# Nanobody design against a Par3/HAL N-terminal domain-containing protein

The target is a Par3/HAL N-terminal domain-containing protein from Pelagomonadales, possibly just one domain of it.

Target sequence: MLDVVVRDKCIKVSCGAATQRVKWLGHVGIARYDDKTYQGWKQLGVPTKITKADGVELDPGAVVREVLNDGDTVYVSHSLEPQDAERQD

Starting nanobody, numbered sequentially along the chain: QVQLVESGGGLVQAGDSLRLSCAASGRTSRIYLMGWFRQAPGKERERVASIVTVTDKPDYADSVKGRFTISRDNAKRTLYLQMNTLKPEDTAVYYCAAFRDGDWPYWGQGTQVTVSS

Predicted starting complex, target first:
């Protein structure tokens, strides 16, 4: 189970044997950012960078179990910026 | 465009505690990860502790687990490192880092921590 952070959301993703590529995590996180339709790419586009909790950027072609452990957190950068309703301070 | 200023370093004895602070200013929106790194003379910079800003979930290097605590105050835009049971091996310049989406990481100037035996 990995924590996939996209903008202001943390999305828990089960990887099974974790044989998927890192870029798959990016796509799943972006899709599930829209928790009503699971089509978050309409707002966010595609993953552009995936970063571990220690600040290390992951190779999108790397195998998940080789570079991540259960309970790890990754941040997914995205190619499109939606018009934000966030308070700016 | 993010400015980071560390403070709280100093000279202490083994077994003492210190609390480091890092004040963040500028364009601090979309910072997704903050952390403390350290570099001793002749060694490479290493991660000490980090915190994911959305979850406040901390992560620690094995060498500091149980002794150091990372935290932050969102209202003040300040990152902290509580360092307990300090050892001479903890002697280093400590840097605050912020990772903002779309940018290269930002670093502070560093604060010296010296632990004498």
């Amino acid at each position: 189970m990995l924590d996939v952070v996209v903008r202001d959301k943390c999305i828990k993703v089960s990887c099974g044997a974790a044989t998927q590529r890192v870029k798959w995590l990016g796509h799943v996180g972006i899709a599930r950012y829209d928790d009503k339709t699971y089509q978050g790419w309409k707002q966010l586009g595609v993953p552009t960078k995936i970063t571990k909790a220690d600040g290390v950027e992951l190779d999108p072609g790397a195998v998940v179990r080789e570079v991540l452990n259960d309970g790890d957190t990754v941040y997914v950068s995205h190619s499109l910026e939606p018009q934000d309703a966030e308070r700016q301070d | 465009q993010v400015q980071l200023v560390e403070s709280g370093g100093g000279l202490v004895q083994a077994g003492d505690s210190l609390r480091l602070s890092c004040a963040a200013s500028g364009r601090t929106s979309r910072i997704y990860l903050m952390g403390w790194f350290r570099q001793a003379p002749g060694k490479e910079r290493e991660r000490v502790a980090s915190i994911v800003t959305v979850t406040d979930k901390p992560d620690y290097a094995d060498s500091v687990k149980g002794r150091f605590t990372i935290s932050r105050d969102n209202a003040k835009r300040t990152l902290y490192l509580q360092m307990n049971t300090l050892k001479p091996e903890d002697t280093a310049v400590y840097y605050c880092a912020a990772f903002r989406d779309g940018d290269w990481p930002y670093w502070g100037q560093g604060t010296q921590v010296t632990v004498s035996s």

Nothing here is measured: every structure and every effect on binding is a computed prediction.

Candidate 1. With Leu33Tyr + Lys57Arg + Asp101Tyr in place, the binder is predicted to underperform the parent, here the starting nanobody. In the parent, Leu33 (CDR1) rests on target Ala53, and Lys57 (CDR2) forms a salt bridge with target Asp3 and a hydrogen bond to the Gly71 backbone. Asp101 (CDR3) hydrogen-bonds to target Tyr75 and Ser77. All three replacements are larger, so crowding is plausible, but the candidate has no reliable pose to confirm it.

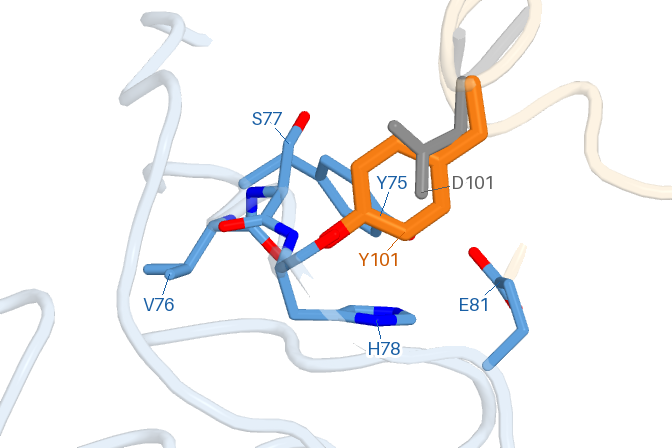
Asp101Tyr overlaid on the parent's pose near target Tyr75, Ser77 and Glu81, with the old side chain gray, the new one orange and target residues blue. The close-ups each come from a single predicted structure, whose polar contacts are dashed; some don't hold up in repeat predictions, and the text doesn't count them.

Candidate 2. As a result of Arg30Tyr + Leu33Gln + Val52Ser, predicted affinity is neither gained nor lost. Arg30 (CDR1) pairs with target Glu81 but lies near the like-charged Arg7, whereas Tyr30 only grazes Arg7. Gln33 and Ser52 (CDR2) leave target Ala53 and Thr73 for Tyr75, which the serine hydrogen-bonds. The binder shifts, its Tyr32 gaining target Arg7 and Asp8 while its Phe99 loses Gly55. The trades seem to cancel, and the parent stays.

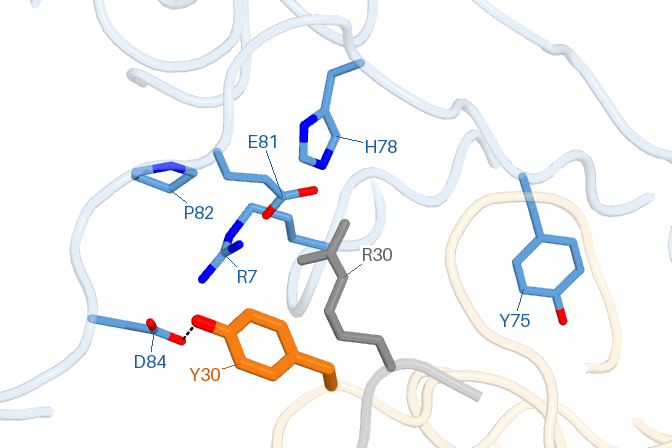
Arg30Tyr with target Arg7, Tyr75, His78 and Glu81.

Candidate 3. Provided Arg30Asp + Val54Arg + Asp101Ile is present, the binder's hold on the target is expected to loosen. No dependable pose emerges. Asp30 reverses the charge that pairs with target Glu81, and Arg54 puts a long, charged chain where a CDR2 valine nestles against target Val5 and Asp8. Ile101 has no side-chain group to hydrogen-bond with target Tyr75 or Ser77. Any of these could account for the loss.

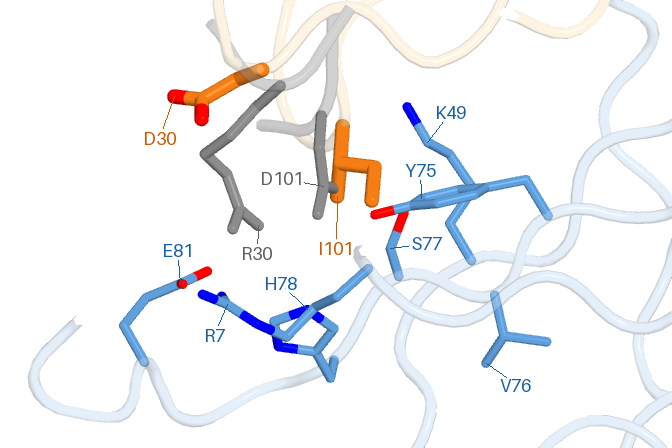
Asp101Ile and Arg30Asp overlaid on the parent's pose, with target Arg7, Tyr75, Ser77 and Glu81.

Candidate 4. With Ser50Lys + Phe99Gln + Asp101His, the binder appears in the model to bind less well than the parent. The small Ser50 (CDR2) hydrogen-bonds to the backbone of target Ala53, a spot that may not fit lysine. Gln99 removes the CDR3 ring lying on target Gly55, and His101 brings a ring to the aspartate's site beside target Ser77. The binder's placement becomes uncertain, and the effects cannot be separated.

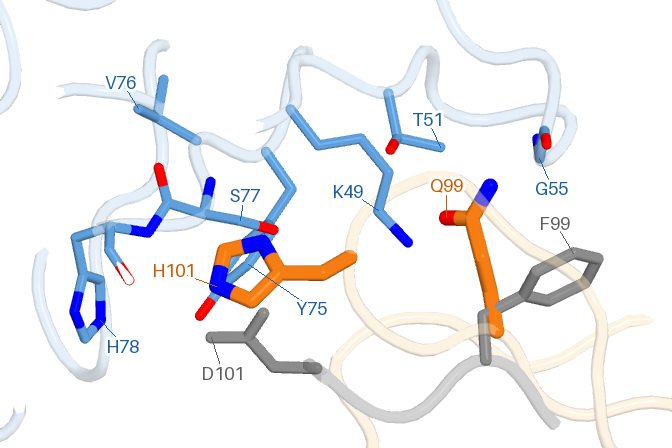
Asp101His and Phe99Gln overlaid on the parent's pose, with target Gly55, Tyr75 and Ser77.

Candidate 5. As a result of Leu33Val, predicted affinity is lost. This lone mutation removes the leucine that meets target Ala53 and leaves no convincing pose. Valine is also hydrophobic, but it is shorter and branches next to the backbone, so reach or shape probably matters here.

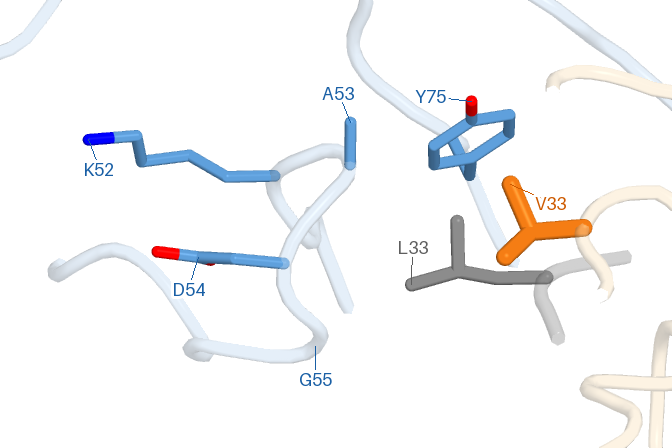
Leu33Val with target Lys52, Ala53, Asp54 and Gly55.

Candidate 6. Provided Tyr32Phe + Trp104Tyr is present, the modelled hold tightens greatly. Phe32 (CDR1) keeps the tyrosine's packing against target Thr51 and Tyr75 but gives up its hydrogen bond to Thr51. The binder's Val52 also gains contact with target Ala53. Position 104 (CDR3) has no lasting target contact before or after. Burying a hydroxyl may have cost more than its bond returned, though neither mutation is tested alone. This candidate becomes the parent.

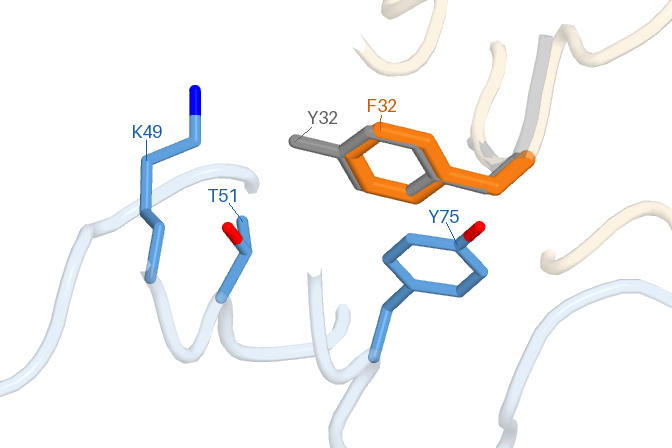
Tyr32Phe with target Lys49, Thr51 and Tyr75.

Candidate 7. With Phe99His in place, the binder is predicted to fall far short of the parent. Phe99 lies against target Gly55, which His99 hardly reaches, and a new contact between binder Arg27 and target Asp89 does not compensate. Glycine leaves its backbone exposed for a flat ring to cover, and the smaller, more polar histidine probably does this poorly.

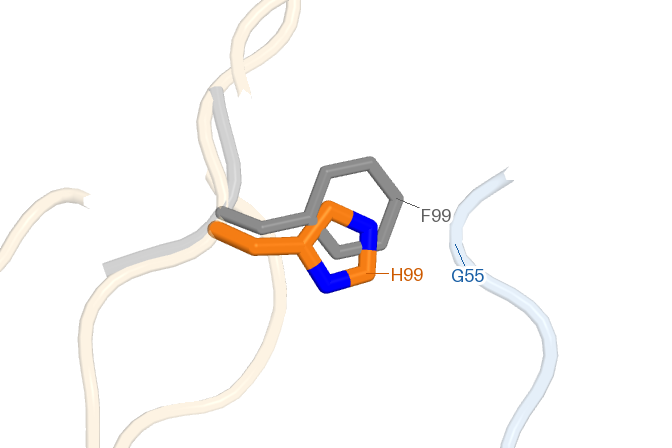
Phe99His with target Gly55.

Candidate 8. Lys57Tyr brings a large loss of predicted affinity. Lysine's flexible, charged tip reaches both target Asp3 and the Gly71 backbone. Tyrosine is rigid and neutral, and with it the model finds no trustworthy pose. Charge may be only part of the requirement, since arginine here also accompanies a loss in candidate 1, albeit with other mutations.

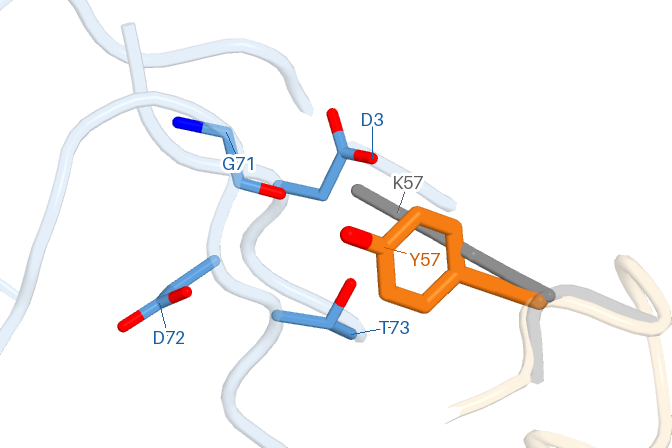
Lys57Tyr overlaid on the parent's pose, with target Asp3, Gly71, Asp72 and Thr73.

Candidate 9. Provided Leu33Ile + Val52Leu + Asp101Gly is present, the hold is expected to loosen sharply. The first two reshape hydrophobic side chains that meet target Ala53 and, for Val52, Thr73. Gly101 removes the side chain engaging target Tyr75 and Ser77 and may make CDR3 more flexible. No pose is well supported. Isoleucine shares the early branch of valine at position 33, which makes it one suspect.

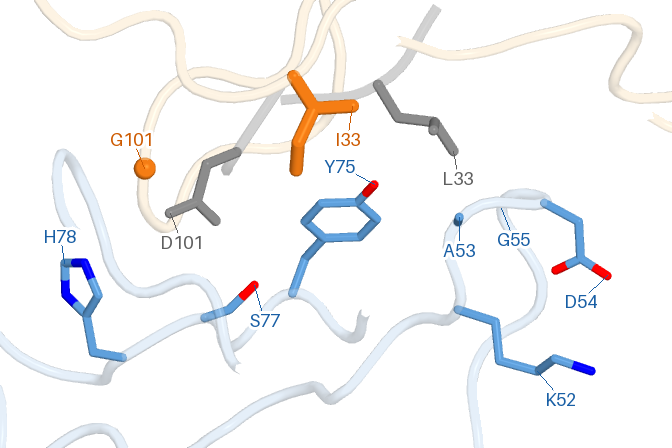
Leu33Ile and Asp101Gly with target Ala53, Gly55, Tyr75 and Ser77.

Candidate 10. With Val52Phe, the binder appears in the model to outbind the parent. Phe52 keeps the contacts with target Ala53 and Thr73 and extends to Val74, while binder Asp59 (CDR2) now touches Ala53. The broad ring likely fills space along the target strand that valine leaves open. The gain comes even though binder Lys57 loses its salt bridge to target Asp3. This is the new parent.

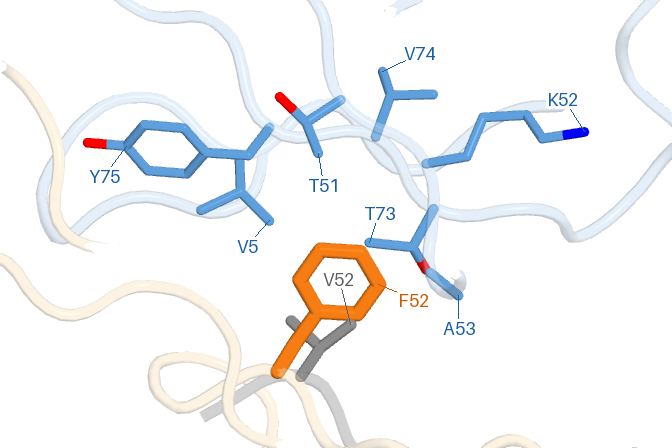
Val52Phe with target Ala53, Thr73, Val74 and Tyr75.

Candidate 11. As a result of Phe52Gln + Asp101Ile, much of the predicted affinity is lost. A flexible polar chain replaces the ring covering target Ala53, Thr73 and Val74. Isoleucine removes the hydrogen bonds that Asp101 makes in this parent with target Tyr75, Ser77 and His78. Both changes could hurt, and the pose is too uncertain to divide the blame.

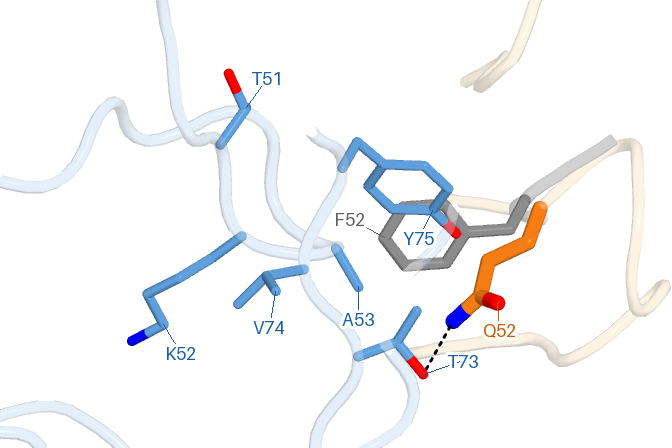
Phe52Gln with target Ala53, Thr73, Val74 and Tyr75.

Candidate 12. Provided Val54Phe + Asp59Tyr + Asp101Asn is present, the modelled hold becomes much looser. Bulky rings replace Val54, beside target Val5 and Asp8, and Asp59, beside target Ala53. Asn101 keeps roughly the aspartate's shape near target Ser77 but drops its charge. Crowding by the rings is one possibility, though there is no credible pose to inspect.

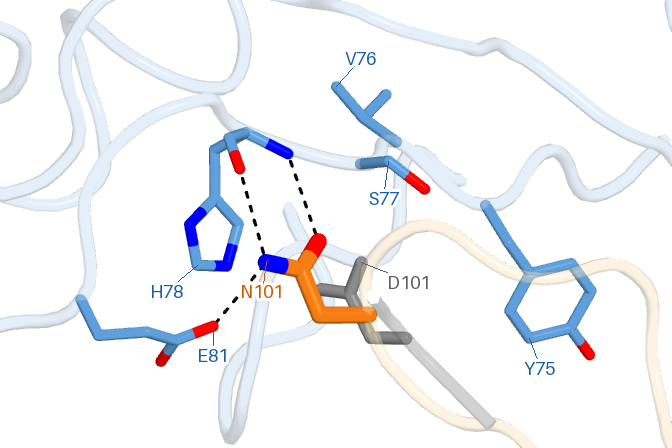
Asp101Asn with target Tyr75, Ser77, His78 and Glu81.

Candidate 13. With Phe52Leu + Phe99Tyr in place, the binder is predicted to underperform the parent by a wide margin. Leu52 still touches target Ala53 and Thr73 but no longer reaches Val74. Tyr99 only brushes target Gly55, much as histidine does, suggesting that a polar group on this ring is unwelcome. Both contacts thin out, so either mutation may contribute.

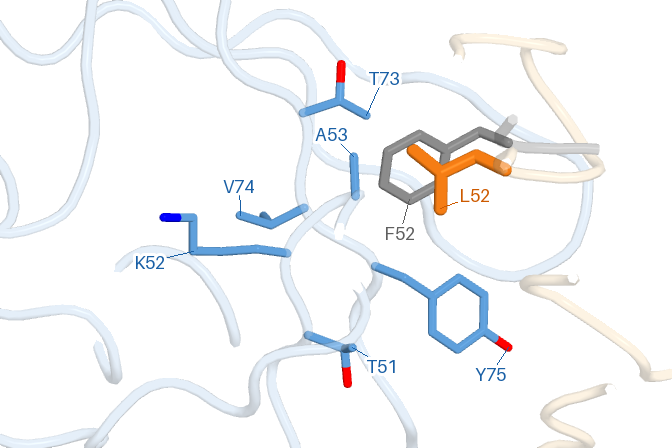
Phe52Leu with target Ala53, Thr73 and Val74.

Candidate 14. As a result of Ser29Arg + Leu33Phe, predicted affinity drops steeply and the pose becomes unreliable. Ser29 (CDR1) has no persistent target contact, so suspicion falls more on Phe33, whose ring may be too large for leucine's place against target Ala53. The loss with tyrosine there in candidate 1 fits this reading, although neither ring is tested alone.

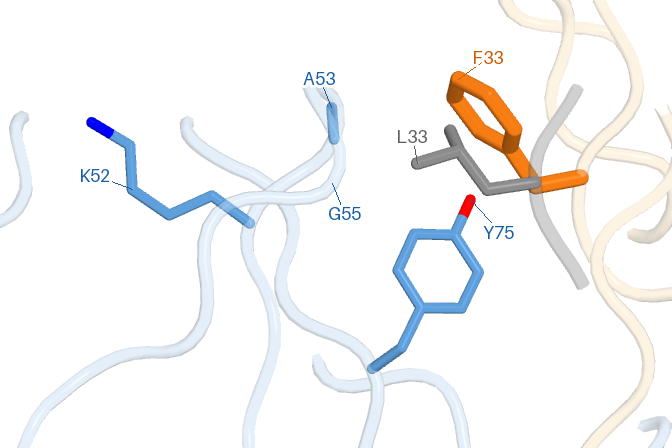
Leu33Phe with target Lys52, Ala53, Gly55 and Tyr75.

Candidate 15. Provided Ser29Lys + Thr55Ile + Arg100His is present, the hold is expected to tighten. Ile55 (CDR2) keeps threonine's contact with target Cys10 and adds Val5, a nonpolar pair that should suit it. In CDR3, Arg100 has no stable contact, whereas the backbones of His100 and Gly102 now hydrogen-bond to target Lys49. Lys29 makes no regular contact. Binder Lys57 regains its salt bridge to target Asp3, while binder Asp101 lets go of Tyr75. The credit cannot be split, and all three mutations pass into the new parent.

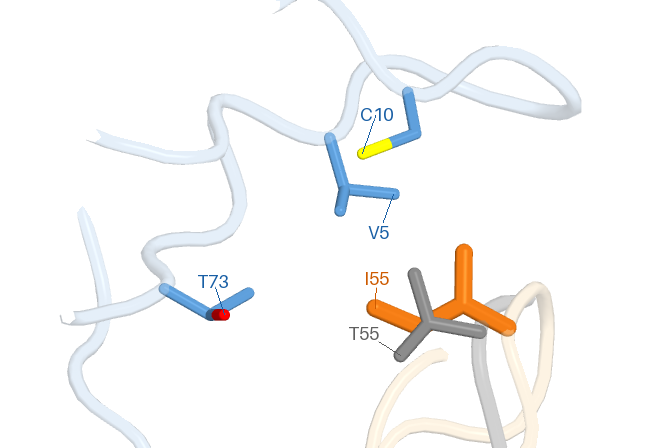
Thr55Ile with target Val5, Cys10 and Thr73.

Candidate 16. With Leu33Ile + Phe99Leu, the binder appears in the model to bind far less well than the parent. Ile33 and Leu99 still touch target Ala53 and Gly55, respectively. However, binder His100 and Gly102 lose their backbone bonds to target Lys49, and binder Arg30 comes away from target Arg7. Binder Asp101 returns to target Tyr75 without rescuing the result. These side chains may help position the loops, a job for which hydrophobicity alone seems insufficient.

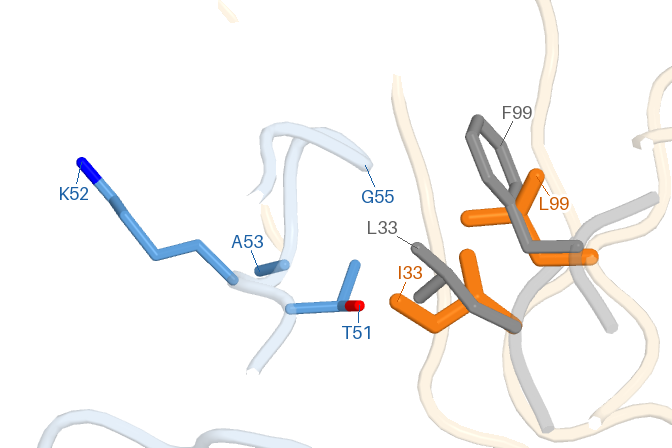
Leu33Ile and Phe99Leu with target Thr51, Ala53 and Gly55.

Candidate 17. As a result of Asp101Ser, predicted affinity is essentially unchanged. Serine keeps the hydrogen bond to target Ser77, giving up some packing there but also removing a negative charge near target Glu81. The effects may offset each other, and the aspartate's charge seems dispensable in this parent. The mutation is not carried forward.

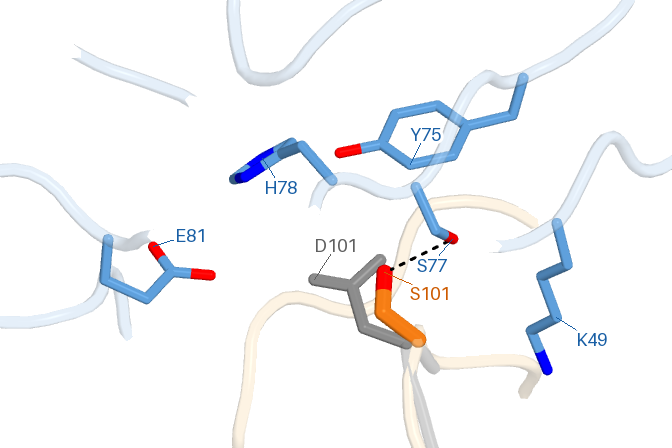
Asp101Ser with target Tyr75, Ser77, His78 and Glu81.

The best design is candidate 15, which has a confidently modelled interface and is predicted to bind far better than the starting nanobody. It carries Ser29Lys + Tyr32Phe + Val52Phe + Thr55Ile + Arg100His + Trp104Tyr.

Final sequence: QVQLVESGGGLVQAGDSLRLSCAASGRTKRIFLMGWFRQAPGKERERVASIFTVIDKPDYADSVKGRFTISRDNAKRTLYLQMNTLKPEDTAVYYCAAFHDGDYPYWGQGTQVTVSS

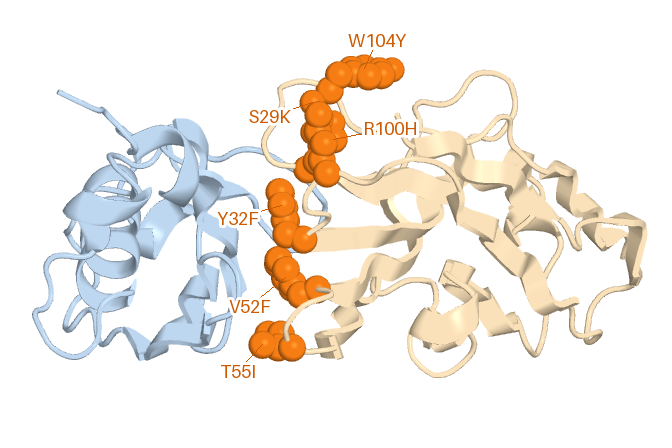
The whole final complex, with the target pale blue, the binder pale orange and the side chains that differ from the start as orange spheres.

Against this target, the predictions favor closely fitted nonpolar side chains at the center of the interface. Phenylalanine suits binder position 52, over target Ala53, Thr73 and Val74, and position 99, over target Gly55, and both preferences rest on single mutations. The best design also has Phe32 on target Thr51 and Tyr75, Leu33 on Ala53, and Val54 and Ile55 around Val5, though Phe32 and Ile55 each arrive with other mutations.

Around that center, the predictions favor polar links: binder Ser50 to the target Ala53 backbone, Lys57 to target Asp3, Gly71 and Thr73, and the CDR3 backbone to target Lys49. At binder position 101, either aspartate or serine serves as a small hydrogen-bonding partner for target Ser77.

The clearest substitutions to avoid in the binder are valine at 33, histidine at 99 and tyrosine at 57. Isoleucine or rings at 33, the other replacements tried at 99, and bulky residues at 50, 54, 59 or 101 also accompany predicted losses, but only in combinations. Polar residues at 33 and 52 break even just once, together with Arg30Tyr and in a shifted pose.